Tuning a nanobody against a bacterial peptidase C-terminal domain protein

The target is a Peptidase C-terminal archaeal/bacterial domain-containing protein from Bacteria.

Target sequence: MAISSPDGDVTMGMERVDTGKDLISPSSGYTDWVGTIPVTGAYQLIISTNNPDTYYFLMLEIPANIFFETGATSETISGYVEVFQDFHPDVITRVRYMAYAREDQTMEISLGSPNLDSLAIGVIGQSDGKEYINYEVKSNHFEMDLPSTQGYFIDIYSVGGVSTDFSLQVEIE

Starting nanobody, numbered sequentially rather than by an antibody scheme: EVQLVESGGGLVQAGESLRLSCAASGSKTNFLETGWYRQPPGKQREGVAAIIGDDITTYAESVKGRFAISKANAKNTVYLQMNSLRPEDTAVYYCKVRYFSDEYWGQGTQVTVSS

The two are predicted to dock like this:
């Protein structure tokens, strides 16, 4: 989650609706945040500024779960990664998926895109936090026997600075 | 294993149309990429058109507006509609599919466009 504004004077907070407890303090001045929602429930975003005539751009991302149909071990998924040229120039944008897998299963991932050379795969264990491959490898393919039963983040990065459609093919056997 | 069978090639006059078909059979479905390549006489094989996933289409500049790629998932078949054919389109046309990092090619079908 990230927010951008012309003068950088728009900030964000987040709190749980039923308790009022902050996940992100509205007063801390954050313009970006990455994290896990600790408790299922309703959350509200608080957009704050001292500039009454400004505007902002908010980006919110929730990982998409990959589910396999009964009897299927693979899925092909359409996606789109967008690059905002004036938004945090040091941030590599991504689309995040999640797949559950067991120890000793083999995960295989491939990308297709009109701009394939601008895309890269990341795989991160949700429970162990380990990067099994990161975007600096600039790979459009990943295959590995998985060492742990956990959720796995599958990230599709735009490393070439272009917004593009892609197709993601995932197999877990 | 995947086998590809191209059909629909032949000899036509410039300005006419042809429709190529490529039927895929075997143990793999849901290809990440399906497309058409061609090899003109004395030249290297070149990309013509592709479908990535279900609906992302790409075309070579030389065929845009004249050729259309489509697929019928129920028949596991990809098509290339070739309109306004020119002598320069003369080539052996190959079907290709990609499943993850594995590529499978058909044997090719000859298209000859006379002036």
């Amino acid at each position: 989650m990230a927010i951008s504004s012309p003068d950088g004077d728009v900030t964000m907070g987040m709190e749980r609706v039923d308790t009022g407890k902050d996940l992100i303090s509205p007063s801390s001045g954050y313009t970006d945040w990455v994290g896990t929602i600790p408790v299922t429930g309703a959350y509200q975003l608080i957009i704050s500024t001292n500039n009454p005539d400004t505007y902002y751009f908010l980006m919110l991302e929730i990982p998409a779960n990959i589910f396999f149909e009964t009897g299927a071990t693979s899925e092909t998924i359409s996606g789109y990664v967008e690059v905002f040229q004036d938004f945090h120039p040091d941030v590599i944008t991504r689309v995040r998926y999640m797949a559950y897998a067991r120890e000793d299963q083999t995960m295989e991932i491939s990308l297709g895109s009109p701009n394939l050379d601008s895309l890269a795969i990341g795989v991160i264990g949700q429970s162990d936090g380990k990067e099994y491959i990161n975007y600096e490898v600039k790979s459009n393919h990943f295959e590995m026997d998985l060492p742990s039963t956990q959720g796995y983040f599958i990230d599709i990065y735009s490393v070439g600075g272009v917004s593009t459609d892609f197709s993601l093919q995932v197999e877990i056997e | 294993e995947v086998q590809l069978v191209e059909s629909g090639g032949g000899l036509v006059q410039a300005g006419e149309s042809l429709r190529l078909s490529c039927a895929a059979s075997g143990s793999k479905t849901n290809f990440l990429e399906t497309g058409w390549y061609r090899q003109p006489p004395g030249k290297q094989r070149e990309g013509v058109a592709a479908i990535i996933g279900d609906d992302i289409t790409t075309y070579a500049e030389s065929v845009k507006g004249r050729f259309a790629i489509s697929k019928a998932n129920a028949k596991n078949t990809v098509y290339l509609q070739m309109n306004s054919l020119r002598p320069e389109d003369t080539a052996v046309y190959y079907c290709k599919v990609r499943y993850f990092s594995d590529e499978y090619w058909g044997q090719g079908t000859q298209v000859t466009v006379s002036s």

Every structure and outcome here comes from computed predictions, not from binding measurements.

Problem: What does p.Tyr99Ser, in the nanobody's CDR3 loop, do?

Solution: The mutant scores about the same, so the starting design stays. Tyr99 hydrogen-bonds to target Ser74 and rests against target Gln169, while the short serine only grazes Gln169. The tyrosine's contacts seem dispensable.

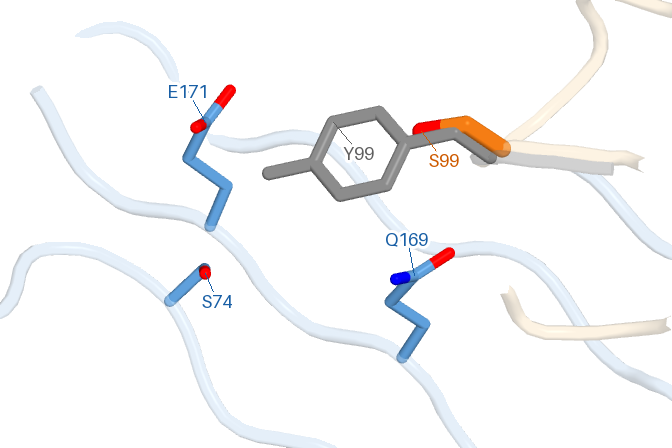
The p.Tyr99Ser change near target Ser74, Gln169 and Glu171, with the old side chain gray, the new one orange and target residues blue. Only one of the repeated predictions is pictured each time, with dashes for its possible hydrogen bonds; the discussion ignores those that don't recur across predictions.

Problem: How does p.Tyr99Leu fare at the same position?

Solution: It also ties and is set aside. Leucine cannot make the hydrogen bond to target Ser74 and hardly reaches Gln169. Binder Thr29 bonds to Ser74 instead, which may compensate.

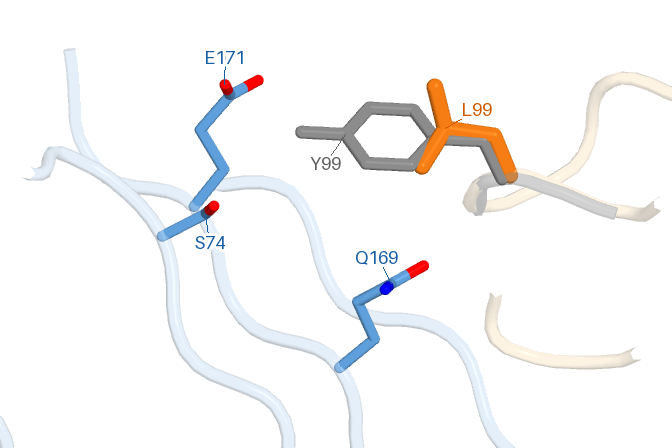
The p.Tyr99Leu change beside target Ser74, Gln169 and Glu171.

Problem: What about p.Ser101Gly, further along CDR3?

Solution: This is expected to hurt, and serine stays. Ser101 lies against target His141, whereas the glycine mutant cannot be placed reliably on the target. Removing the side chain may both cost that contact and loosen the loop.

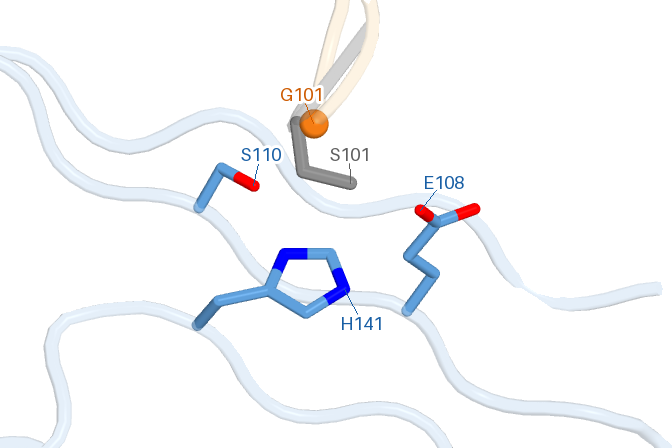
The p.Ser101Gly change with target Glu108, Ser110 and His141.

Problem: Does p.Thr34Ser in CDR1 matter?

Solution: The score is essentially unchanged, and the change is dropped. Neither residue keeps a steady contact with the target, so the lost methyl group probably has little to do at the interface.

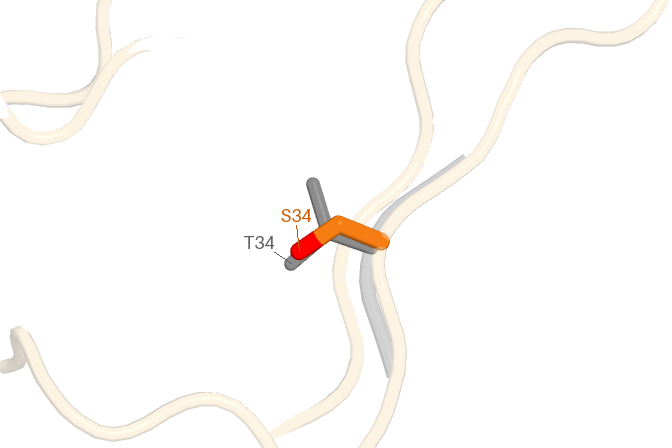
The p.Thr34Ser change, with no target residue close enough to draw.

Problem: What follows from p.Asp55Thr in CDR2?

Solution: It comes out level, so aspartate remains. Asp55 only brushes target Ser78, and threonine makes no lasting contact. The negative charge here appears to contribute little.

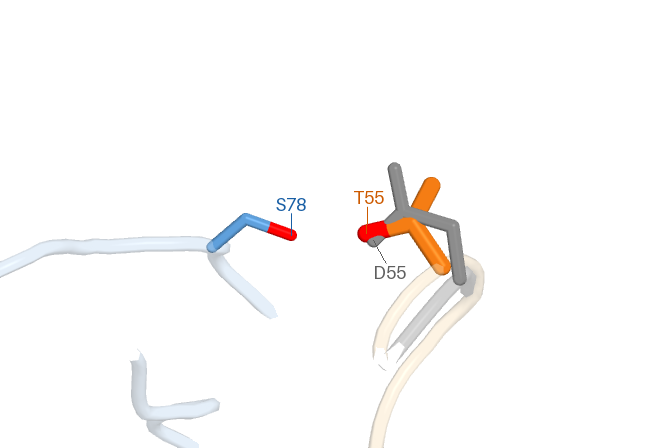
The p.Asp55Thr change near target Ser78.

Problem: How does the charge reversal p.Arg98Asp in CDR3 play out?

Solution: The mutant is inferior by the score and is discarded. Arg98 hydrogen-bonds to the backbone of target Leu111, and with aspartate no dependable binding arrangement emerges. Aspartate is much shorter and cannot donate a hydrogen bond from its side chain, which may explain the loss.

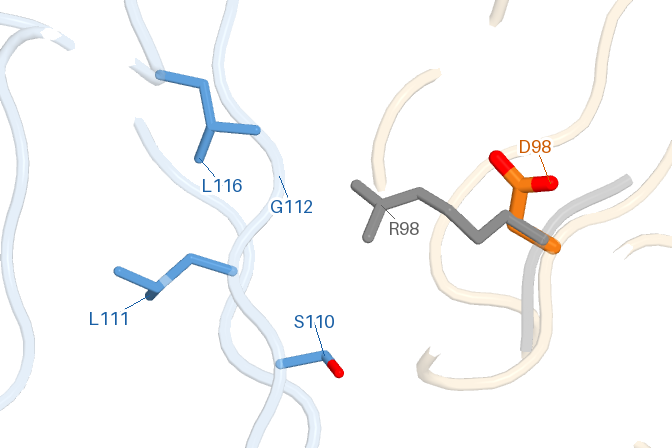
The p.Arg98Asp change with target Ser110, Leu111, Gly112 and Leu116.

Problem: What happens with p.Gly53His in CDR2?

Solution: The prediction is that it hurts, so glycine is retained. Gly53 sits just within reach of target Ser167, and with histidine the nanobody's placement becomes uncertain. There may be no room for a ring.

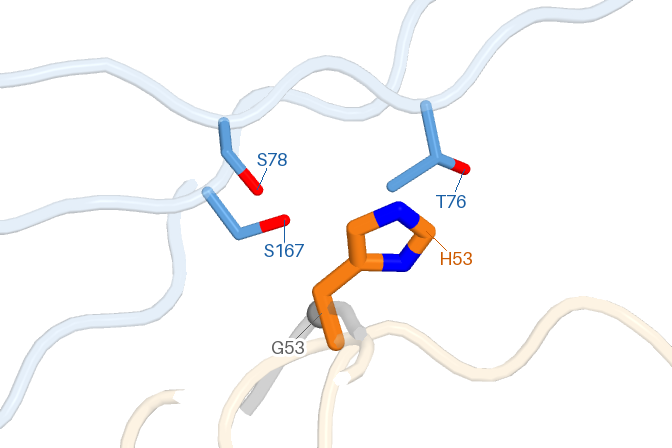
The p.Gly53His change near target Thr76, Ser78 and Ser167.

Problem: What does p.Phe100Leu do in CDR3?

Solution: It is superior by the score and becomes the best design so far. Phe100 contacts target Ser74, Glu108, Ile109, Ser110, Gln169, Val170 and Glu171, with a backbone hydrogen bond to Gln169. Leucine keeps that bond, packs against just Glu108, Gln169 and Glu171, and adds a backbone bond to Ser110. Binder Lys28 also gains a salt bridge with target Glu171. The smaller side chain may let the loop settle better against the target's strands.

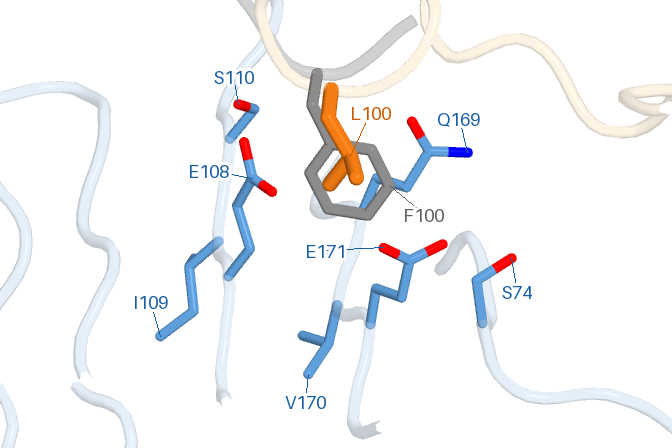
The p.Phe100Leu change among target residues including Glu108, Ser110, Gln169 and Glu171.

Problem: With Leu100 in place, how does p.Ile52Glu in CDR2 compare?

Solution: It is far inferior by the score and is not kept. Ile52 covers target Gly112, Ser113 and Pro114, where a strand runs into a loop, while the mutant finds no convincing fit. Burying a charge against this uncharged patch is probably costly.

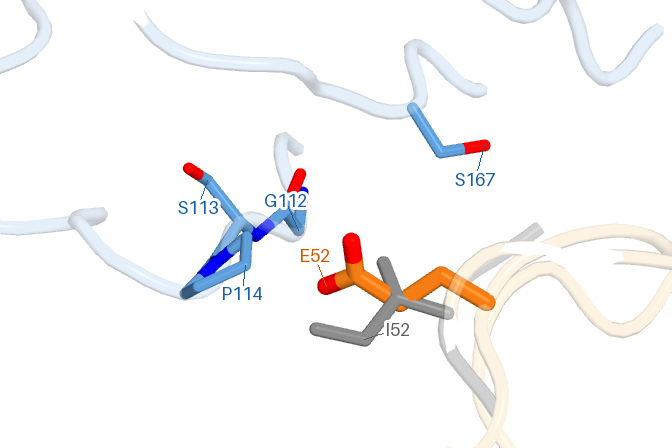
The p.Ile52Glu mutant laid onto the earlier design's pose, near target Gly112, Ser113, Pro114 and Ser167.

Problem: What is the effect of p.Ser101Asp in CDR3?

Solution: It is expected to help, and joins Leu100 in the best design so far. In the Leu100 design, Ser101 only skims target Glu108 and Ser110, whereas aspartate settles against target His141. An acid may suit the histidine, although no salt bridge is predicted.

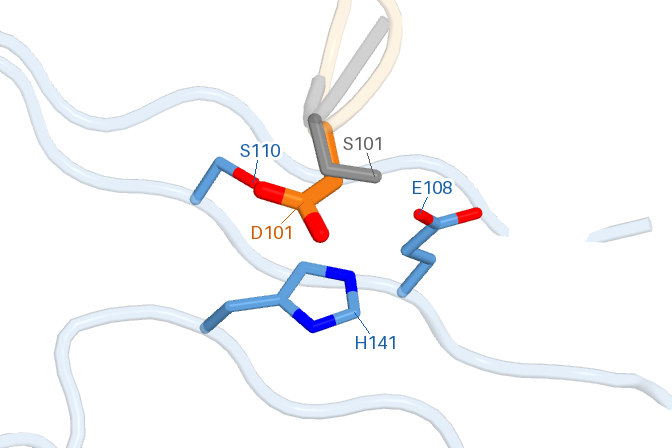
The p.Ser101Asp change with target Glu108, Ser110 and His141.

Problem: On this background, what does p.Tyr99Arg do in CDR3?

Solution: By the score it is superior, so it is carried forward too. Tyr99 at this stage hydrogen-bonds to target Ser74 and Glu171 and leans on Gln169 and Glu171. Arginine trades these contacts for a salt bridge with Glu171, while binder Asn30 switches a hydrogen bond from target Thr76 to Ser74. Charge pairing plausibly supplies what serine and leucine did not, though those were tried on the starting design.

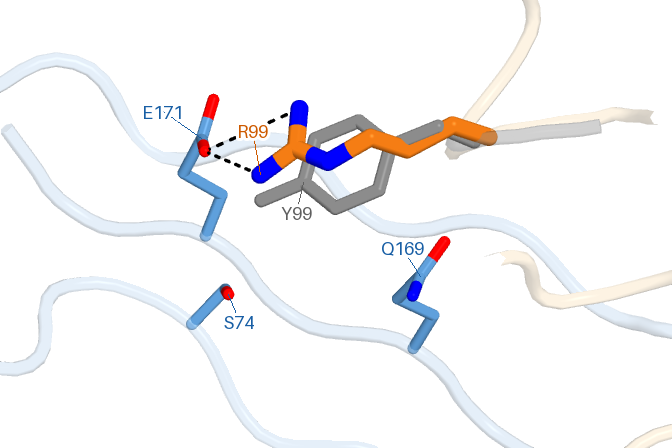
The p.Tyr99Arg change beside target Ser74, Gln169 and Glu171.

Problem: How does the design respond to p.Leu100Tyr in CDR3?

Solution: This is expected to hurt badly, and leucine stays. Tyrosine lies against target His141, giving up leucine's packing and its backbone bonds to target Ser110 and Gln169.

Elsewhere, binder Asn30 and Arg98 lose their bonds to target Gln169 and Leu111, and binder Leu32 leaves target Ser167. Binder Phe31, Ile52 and Asp55 gain contacts with target Gln169, Pro114 and Ser78, respectively. The large, polar-tipped ring seems to shift the whole interface.

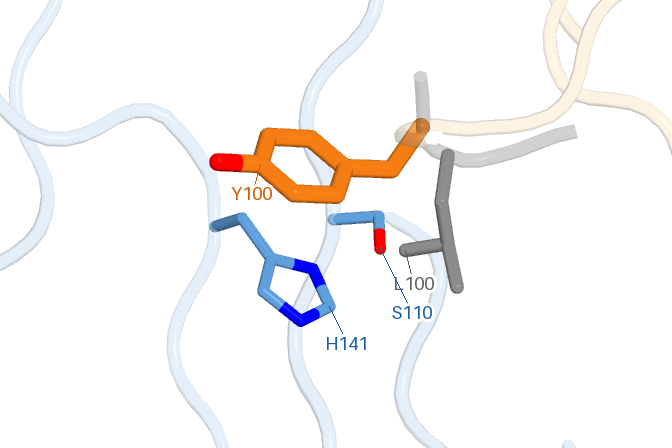
The p.Leu100Tyr change near target Ser110 and His141, with the old binder laid onto the new pose.

Problem: What comes of p.Gly53Arg in CDR2?

Solution: The score rates it far inferior, and it is dropped. Glycine's light touch on target Ser167 gives way to a complex that cannot be modelled with confidence. As with histidine, crowding is a likely cause.

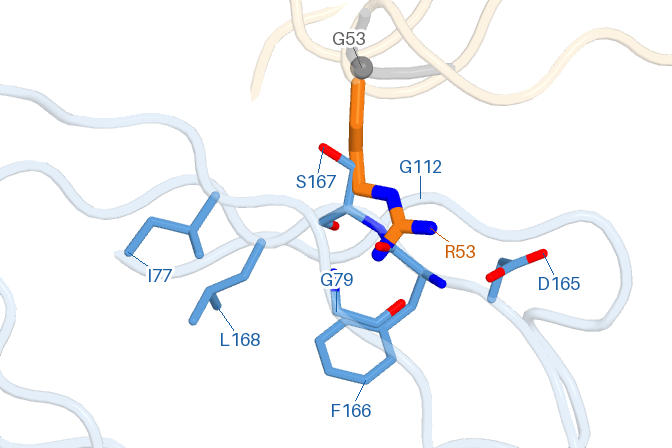
The p.Gly53Arg mutant laid onto the earlier design's pose, among target residues including Asp165, Phe166 and Ser167.

Problem: Does p.Leu100Ile in CDR3 make a difference?

Solution: It is expected to hurt, so leucine is kept. Isoleucine packs against the same target residues, Glu108, Gln169 and Glu171, and makes the same backbone bonds to Ser110 and Gln169. The contacts do not explain this result.

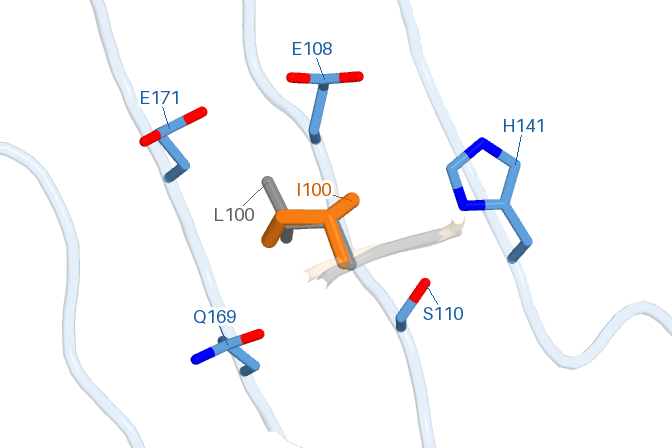
The p.Leu100Ile change with target Glu108, Ser110, His141, Gln169 and Glu171.

Problem: What about p.Arg98Tyr in CDR3?

Solution: This mutant is far inferior by the score, and arginine remains. Tyrosine loses the bond to the backbone of target Leu111 and holds no stable contact, although binder Leu32 gains one with target Gly112. Together with the aspartate result, this suggests that arginine's reach and hydrogen-donating tip matter.

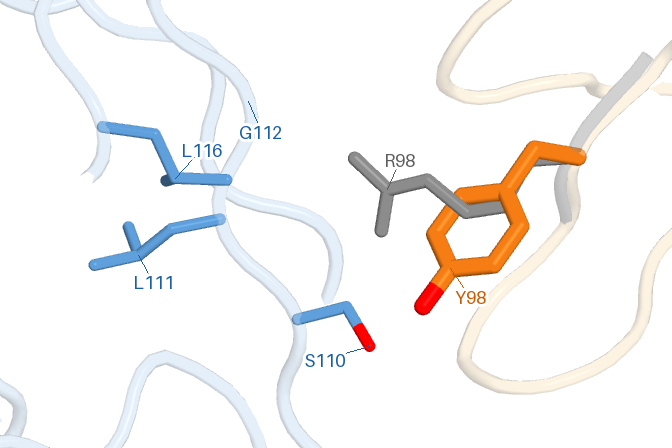
The p.Arg98Tyr change with target Ser110, Leu111, Gly112 and Leu116.

The best design overall combines p.Phe100Leu, p.Ser101Asp and p.Tyr99Arg. It is far superior to the start by the score, and its interface is predicted with moderate confidence.

Final sequence: EVQLVESGGGLVQAGESLRLSCAASGSKTNFLETGWYRQPPGKQREGVAAIIGDDITTYAESVKGRFAISKANAKNTVYLQMNSLRPEDTAVYYCKVRRLDDEYWGQGTQVTVSS

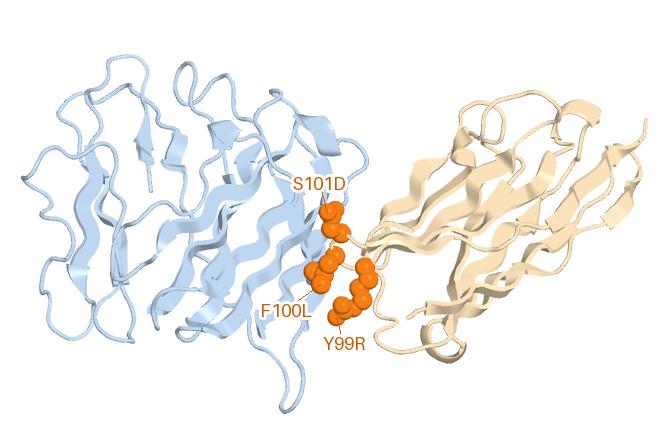
The final complex, with the target pale blue, the binder pale orange and the side chains that differ from the start as orange spheres.

The predictions favor a CDR3 fitted to the target's strands. That means binder Arg98 reaching the backbone of target Leu111, Arg99 joining CDR1's Lys28 in pairing with target Glu171, and Asp101 lying against target His141. At binder position 100 they prefer leucine, with its backbone bonds to target Ser110 and Gln169, over phenylalanine, tyrosine and even isoleucine.

In CDR2 they favor hydrophobic Ile52 over target Gly112 and Ser113, and glycine at position 53. Binder Asn30 and Leu32 near target Gln169, and binder Ile56 and Thr58 on target Pro114, also carry the modelled interface, though no mutant tests them. Binder positions 34 and 55 tolerate the changes tried. What the predictions advise against is an acid at 52, bulk at 53, replacing Arg98, an aromatic ring at 100 and glycine at 101.